# Nanobody variants against a YdhG-like protein

The target is a YdhG-like domain-containing protein from Pseudomonadota.

Target sequence: MTNRTTASDADVDAFIDAVSDPVRREDARAVRALYERVSGEPARMWGSSIVGCGEYAYRASGKDQRMCSIGFSPRKAETVLYLAQDFPGKTDLLAQLGPHRTGVGCVYVKRLDKIDAGVLERLVAAAFAALQATG

Starting nanobody, numbered sequentially along its chain: QVQLQESGGGLVQPGGSLRLSCAASGFAFSTRVMYWVRQAPEKGLEWVSTILKDGSSPYYKESVKGRFTVSRDNAKNTLYLQMNSLKPEDAAQYYCATNDPKKPSKGFPYRGQGTQVTVSS

All structures and effects on binding are computed rather than measured, and each outcome reflects how a modelled interface is rated.

## The CDR3 and CDR1 loops

Problem: What happens when the binder changes from S to M at position 105, in CDR3?

Solution: The variant is predicted to bind more weakly, so the starting sequence remains the working design. The backbone of S105 hydrogen-bonds to target E41 and to the backbone of target E55. With methionine, no reliable pose emerges. The longer side chain may be hard to fit where the main chains lie so close.

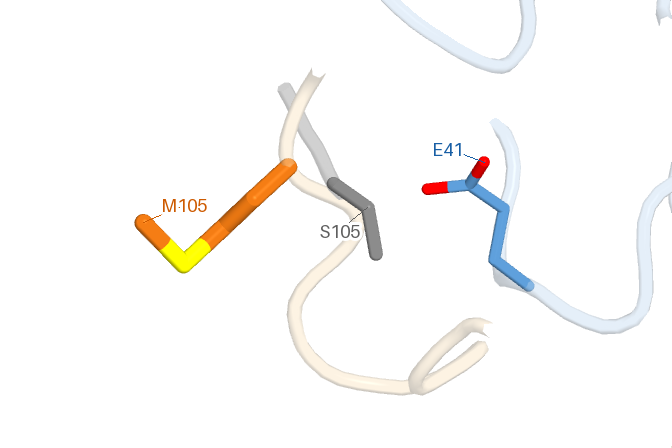
S to M at position 105 is overlaid on the earlier pose near target E41, with the old side chain gray, the new one orange and the target residue blue. Here and below, any dashes link polar atoms that lie close in one sampled model; the discussion ignores those that don't recur across predictions.

Problem: How does P to V at position 101, also in CDR3, affect the binder?

Solution: It is a predicted loss, and proline stays. P101 only grazes target G40, E41 and P42, yet the valine variant cannot be placed with confidence. Such light contacts explain little; perhaps the proline ring matters because it restricts the shape of the loop.

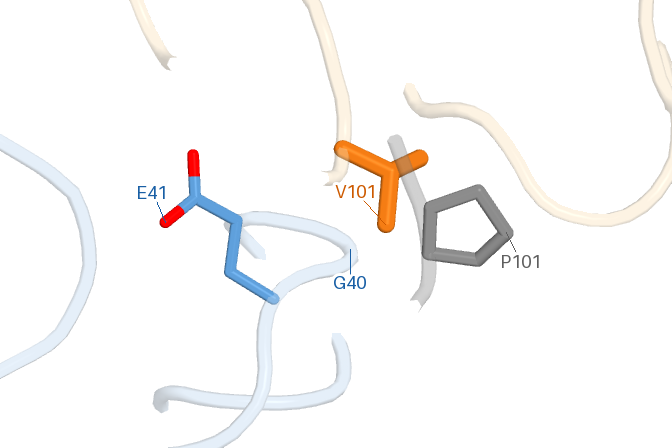
P to V at position 101 is shown with target G40 and E41.

Problem: What follows from A to T at position 28, in the binder's CDR1?

Solution: Predicted binding is essentially unchanged, and the substitution is not carried forward. Neither alanine nor threonine makes lasting contact with the target, so the added hydroxyl and bulk appear to have nothing to act on.

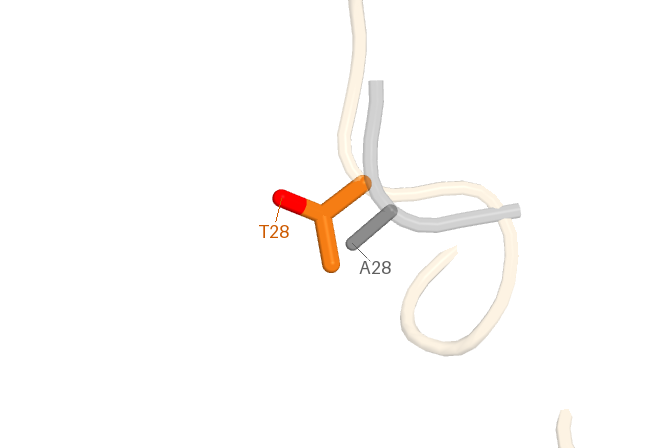
A to T at position 28 is shown, with no target residue near enough to draw.

Problem: How does the binder fare with P to G at position 104, in CDR3?

Solution: This variant is far inferior by the score and is set aside. P104 rests against target P42 and R44, whereas the glycine variant has no dependable pose. Glycine removes the ring's packing surface and frees a constrained backbone, and either change could contribute.

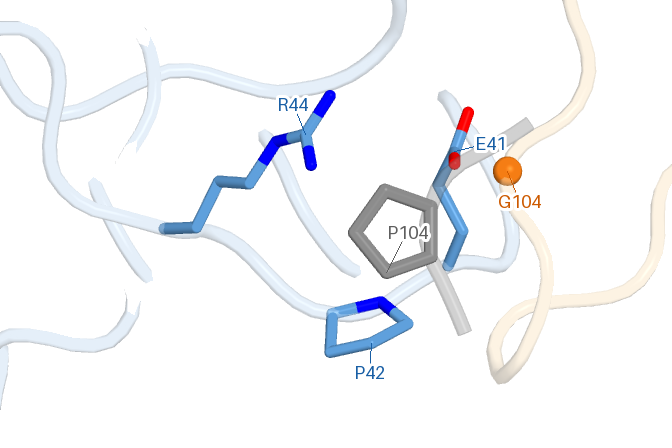
P to G at position 104 is overlaid on the earlier pose beside target E41, P42 and R44.

Problem: What is the effect of T to D at position 31, in the binder's CDR1?

Solution: The result is a large predicted gain, and the D31 variant becomes the working design. Neither the old nor the new residue touches the target steadily. Elsewhere, binder Y35 gains packing against target A129, and binder L52 against target V38. Aspartate may act indirectly, through loop shape or charge, but no contact at position 31 explains the gain.

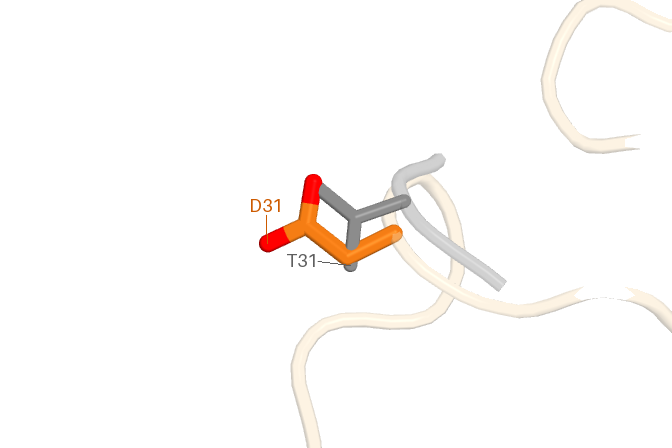
T to D at position 31 is shown, with no target residue within drawing range.

## Along CDR3

Problem: With D31 in the binder, what does P to G at position 104 do?

Solution: Binding is again predicted to be much weaker, so P104 is retained. In this working design the proline lies against target R44, and with glycine the complex becomes uncertain. The same result in both backgrounds suggests that the ring's stiffness or packing is needed whether position 31 holds threonine or aspartate.

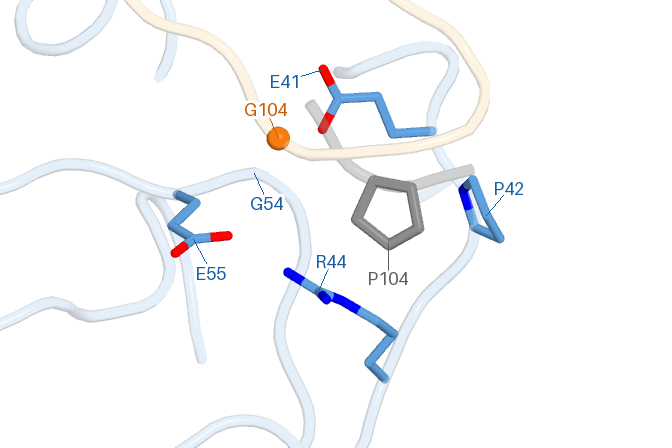
P to G at position 104 appears with target E41, P42, R44, G54 and E55.

Problem: How does S to R at binder position 105 compare with the working design?

Solution: It is far inferior by the score, and serine stays. S105 now hydrogen-bonds to target E41 through its side chain as well as its backbone, and still pairs with the backbone of target E55. Arginine might seem a good partner for these acidic residues, but it yields no trustworthy pose. As with methionine, size is a plausible obstacle.

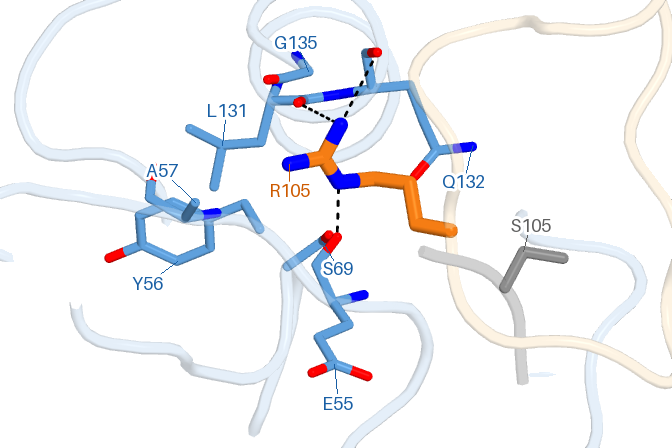
S to R at position 105 is shown among target residues including E55, Y56, A57 and Q132.

Problem: What comes of G to R at position 107, further along the binder's CDR3?

Solution: A large predicted loss follows, leaving the working design as it is. G107 uses its backbone to hydrogen-bond with target Q132 and with the main chain of target E55. The arginine variant has no well-defined placement. Having no side chain probably lets glycine approach closely, or bend as these bonds require.

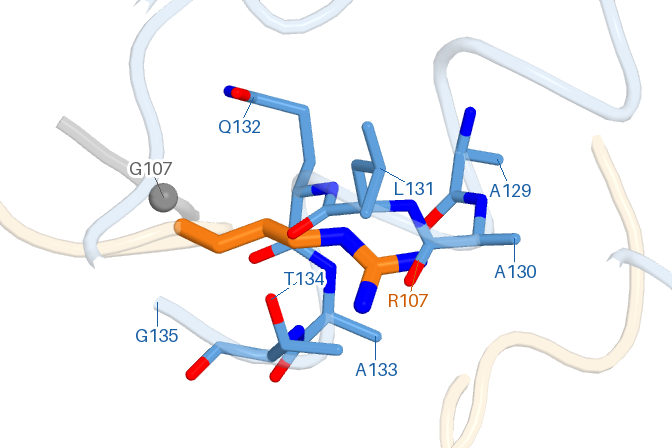
G to R at position 107 is overlaid on the earlier pose beside target A129 through G135.

Problem: How does the binder respond to D to N at position 100, in CDR3?

Solution: It is predicted to bind far more weakly, and D100 is kept. The aspartate only brushes target G40 and E41, and asparagine is nearly the same size, yet the variant gives no reliable complex. The contacts do not account for this. One possibility is that the negative charge helps organize the binder's own loop.

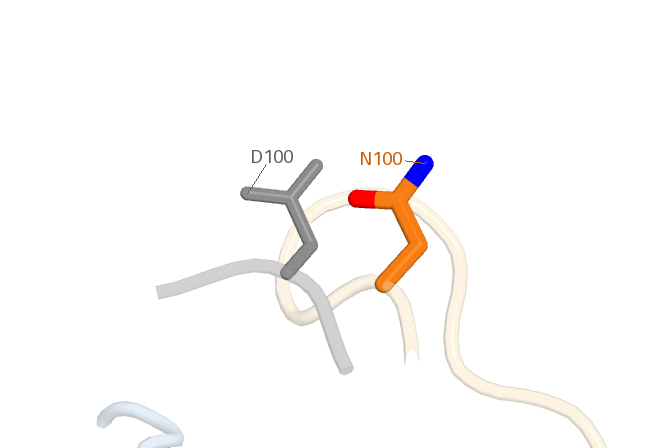
D to N at position 100 is shown, with no target residue close enough to include.

## CDR1 and the CDR3 backbone

Problem: What happens with V to K at position 33, in the binder's CDR1?

Solution: By the score, this variant is far inferior, and it is dropped. V33 sits against target G40, while lysine leaves the pose unresolved. Because glycine has no side chain, the surface here is largely main chain, which may offer a long, charged residue neither room nor a countercharge.

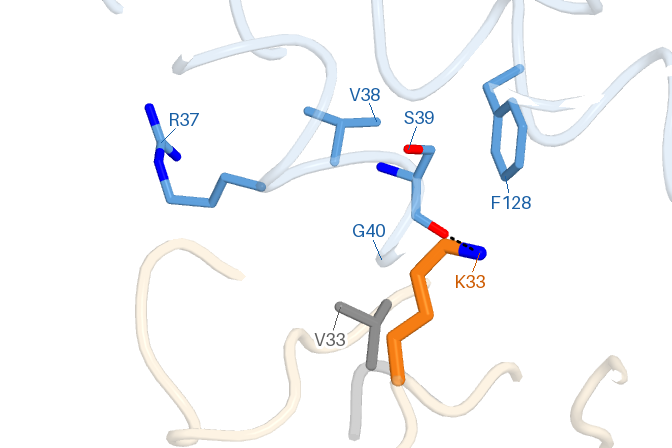
V to K at position 33 is drawn with target R37, V38, S39, G40 and F128.

Problem: What about V to S at position 33 of the binder?

Solution: Serine brings a large predicted loss, so valine remains. The packing of V33 against target G40 gives way to a model too uncertain to read. Serine may be too short to fill that space or to make useful polar contacts in compensation.

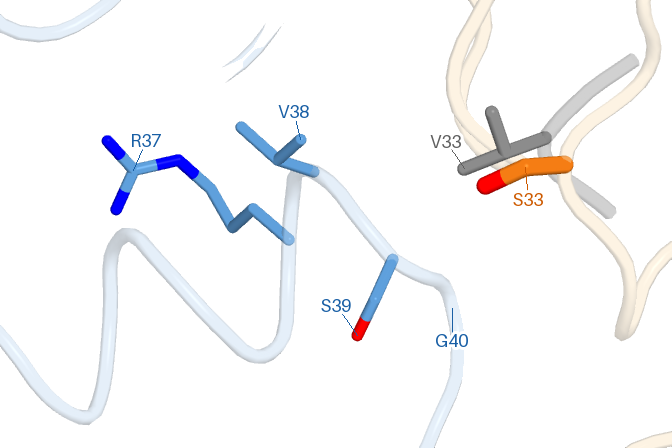
V to S at position 33 is drawn with target R37, V38, S39 and G40.

Problem: Back in CDR3, how does G to L at position 107 affect the binder?

Solution: Much weaker binding is predicted, and the substitution is discarded. Glycine holds backbone hydrogen bonds to target E55 and Q132, but the leucine variant cannot be positioned reliably. Since leucine is neutral, arginine's charge is unlikely to be the whole reason for the earlier loss here. Bulk is something they share.

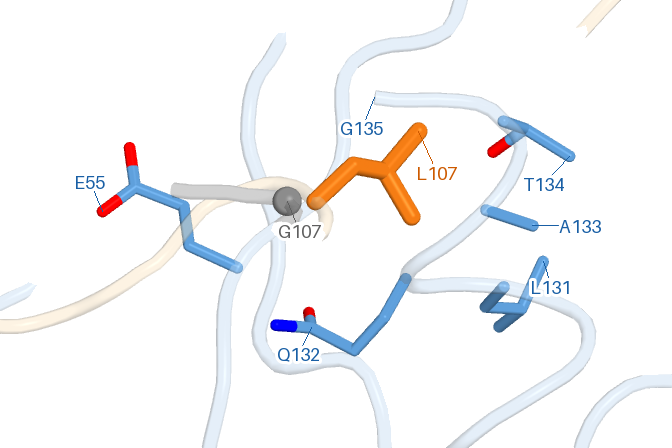
G to L at position 107 is overlaid on the earlier pose near target E55 and L131 through G135.

Problem: Where does G to T at binder position 107 stand against the working design?

Solution: It is far inferior by the score, and glycine stays. Threonine is smaller than leucine and polar, yet no convincing pose replaces the one in which G107 bonds to target E55 and Q132. Even a modest side chain may crowd this spot or restrict the backbone angles it needs.

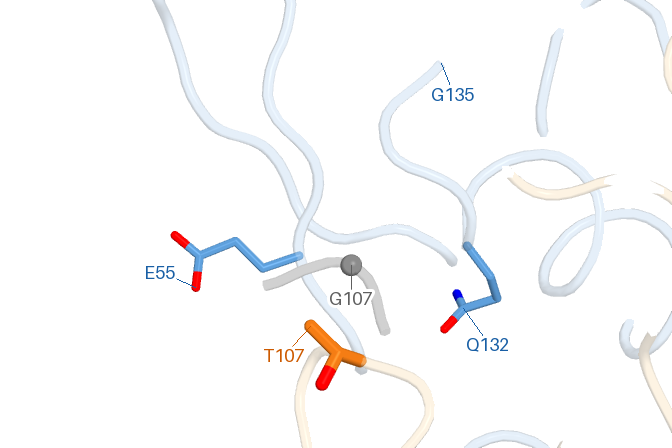
G to T at position 107 appears with target E55, Q132 and G135.

Problem: What does S to N at position 105 do in the binder's CDR3?

Solution: The predicted loss is large, so S105 is retained. Like serine, asparagine hydrogen-bonds to target E41 through both backbone and side chain. It also packs against E41 and adds a backbone bond to target Q132. However, its main-chain pairing with target E55 is gone. Further away, binder L52 loses contact with target V38, and binder E62 no longer sits near the like-charged target D92. The larger residue seems to shift the binder, and the new contacts apparently cannot make up for those lost.

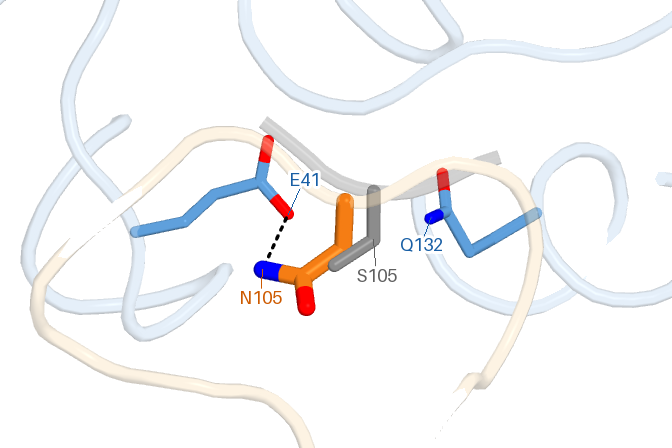
S to N at position 105 is shown with target E41 and Q132.

Problem: How does K to N at position 106, the next residue in CDR3, turn out?

Solution: The variant is expected to bind much more weakly and is not adopted. Binder K106 lies against target E55, whereas asparagine gives no secure placement. Lysine offers a long packing surface and a positive charge beside that glutamate. Asparagine removes both, so their contributions cannot be separated.

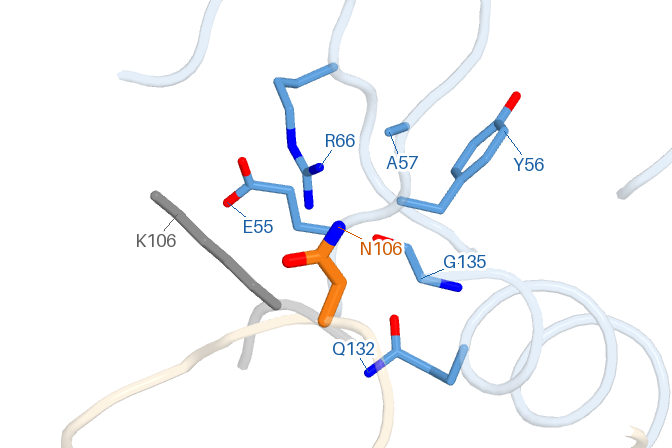
K to N at position 106 is overlaid on the earlier pose near target residues including E55, Y56, A57 and R66.

## Across the CDRs

Problem: What is the outcome of Y to E at position 59, in the binder's CDR2?

Solution: It is a large predicted loss, and tyrosine stays. Y59 hydrogen-bonds to target E121 and lies along a target helix at E121, R122 and A125. The glutamate variant has no credible pose. Losing the broad aromatic ring probably costs packing, and a negative charge could repel E121 despite the neighbouring arginine.

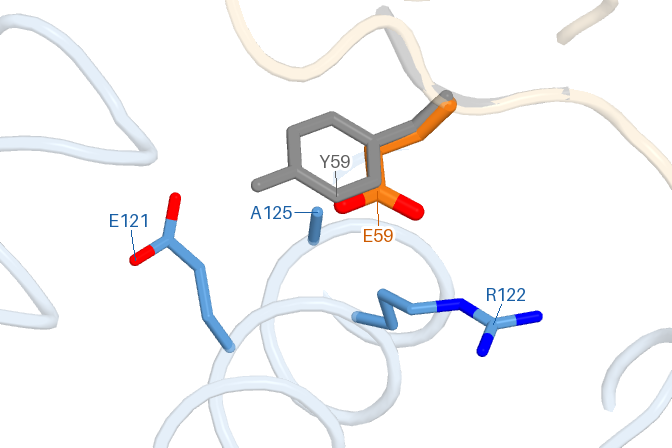
Y to E at position 59 is overlaid on the earlier pose beside target E121, R122 and A125.

Problem: How does the binder fare with V to N at position 33, in CDR1?

Solution: It is predicted to bind more tightly, and N33 joins D31 in the working design. Where valine packs against target G40, asparagine hydrogen-bonds to the backbone of target R37 and V38. These residues lie near the end of a helix, where main-chain groups often have room for a partner. Given the losses with serine and lysine, polarity alone seems insufficient; the amide probably has suitable reach and geometry.

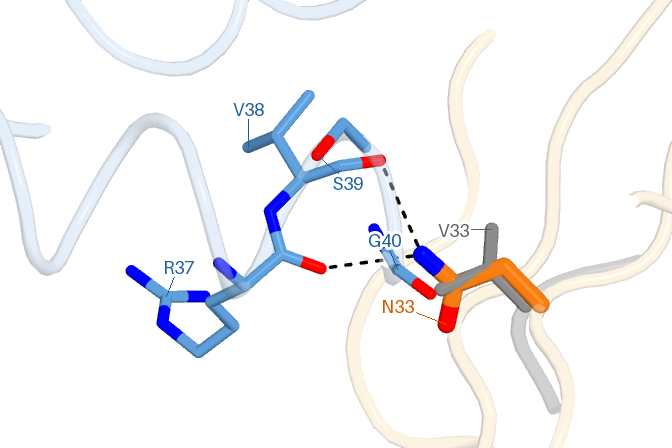
V to N at position 33 is drawn with target R37, V38, S39 and G40.

Problem: With D31 and N33 in the binder, what follows from G to E at position 107, in CDR3?

Solution: The variant is far inferior by the score, so G107 is kept. Glutamate forms a salt bridge with target R66, hydrogen-bonds to the backbone of target A57 and touches target G135. Glycine's backbone bonds to target E55 and Q132 disappear, however. Together with the arginine, leucine and threonine variants, this suggests that a close main-chain fit is worth more here than added side-chain contacts.

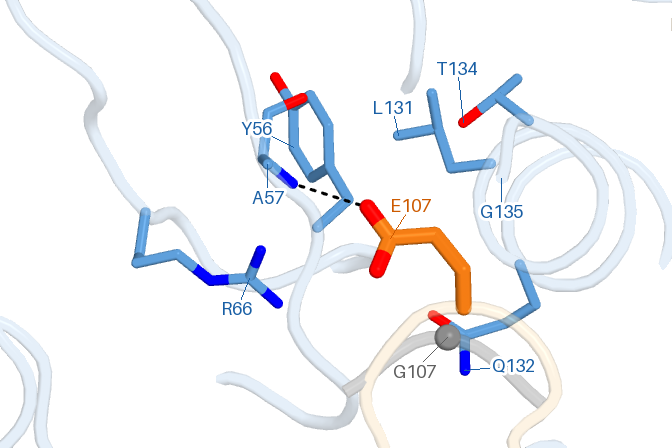
G to E at position 107 is shown among target residues including A57, R66, Q132 and G135.

## The whole interface

The best design overall carries T to D at position 31 and V to N at position 33. It is far superior to the start by the score, and its interface is modelled with confidence.

Final sequence: QVQLQESGGGLVQPGGSLRLSCAASGFAFSDRNMYWVRQAPEKGLEWVSTILKDGSSPYYKESVKGRFTVSRDNAKNTLYLQMNSLKPEDAAQYYCATNDPKKPSKGFPYRGQGTQVTVSS

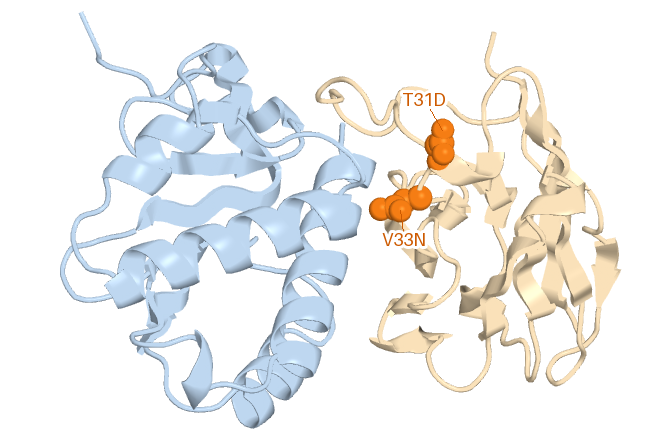
The final complex shows the target in pale blue and the binder in pale orange, with the substituted side chains D31 and N33 as orange spheres.

The predictions favor a CDR3 whose backbone lies close to target E41, E55 and Q132. That means a small serine at binder position 105 and glycine at 107, supported by P104 against target P42 and R44 and by the long K106 side chain against target E55. Binder D100 and P101 are preferred despite little direct contact, as is D31 in CDR1, for reasons that remain uncertain.

Around target R37 to S39, the models favor side chains that can reach and hydrogen-bond to the main chain, as binder N33, Y35 and N99 do, with binder L52 packing against target V38. Along the helical stretch from target E121 to A133, aromatic binder residues supply most of the packing: Y59, W47, Y35 and F108. Of these aromatics, only Y59 is tested by substitution.

The changes predicted to be worth avoiding in the binder are larger residues at 105 or 107, replacement of the prolines at 101 or 104, asparagine at 100 or 106, lysine or serine at 33, and glutamate at 59. Across these variants, the predictions favor preserving the close backbone fit over trading it for new side-chain contacts.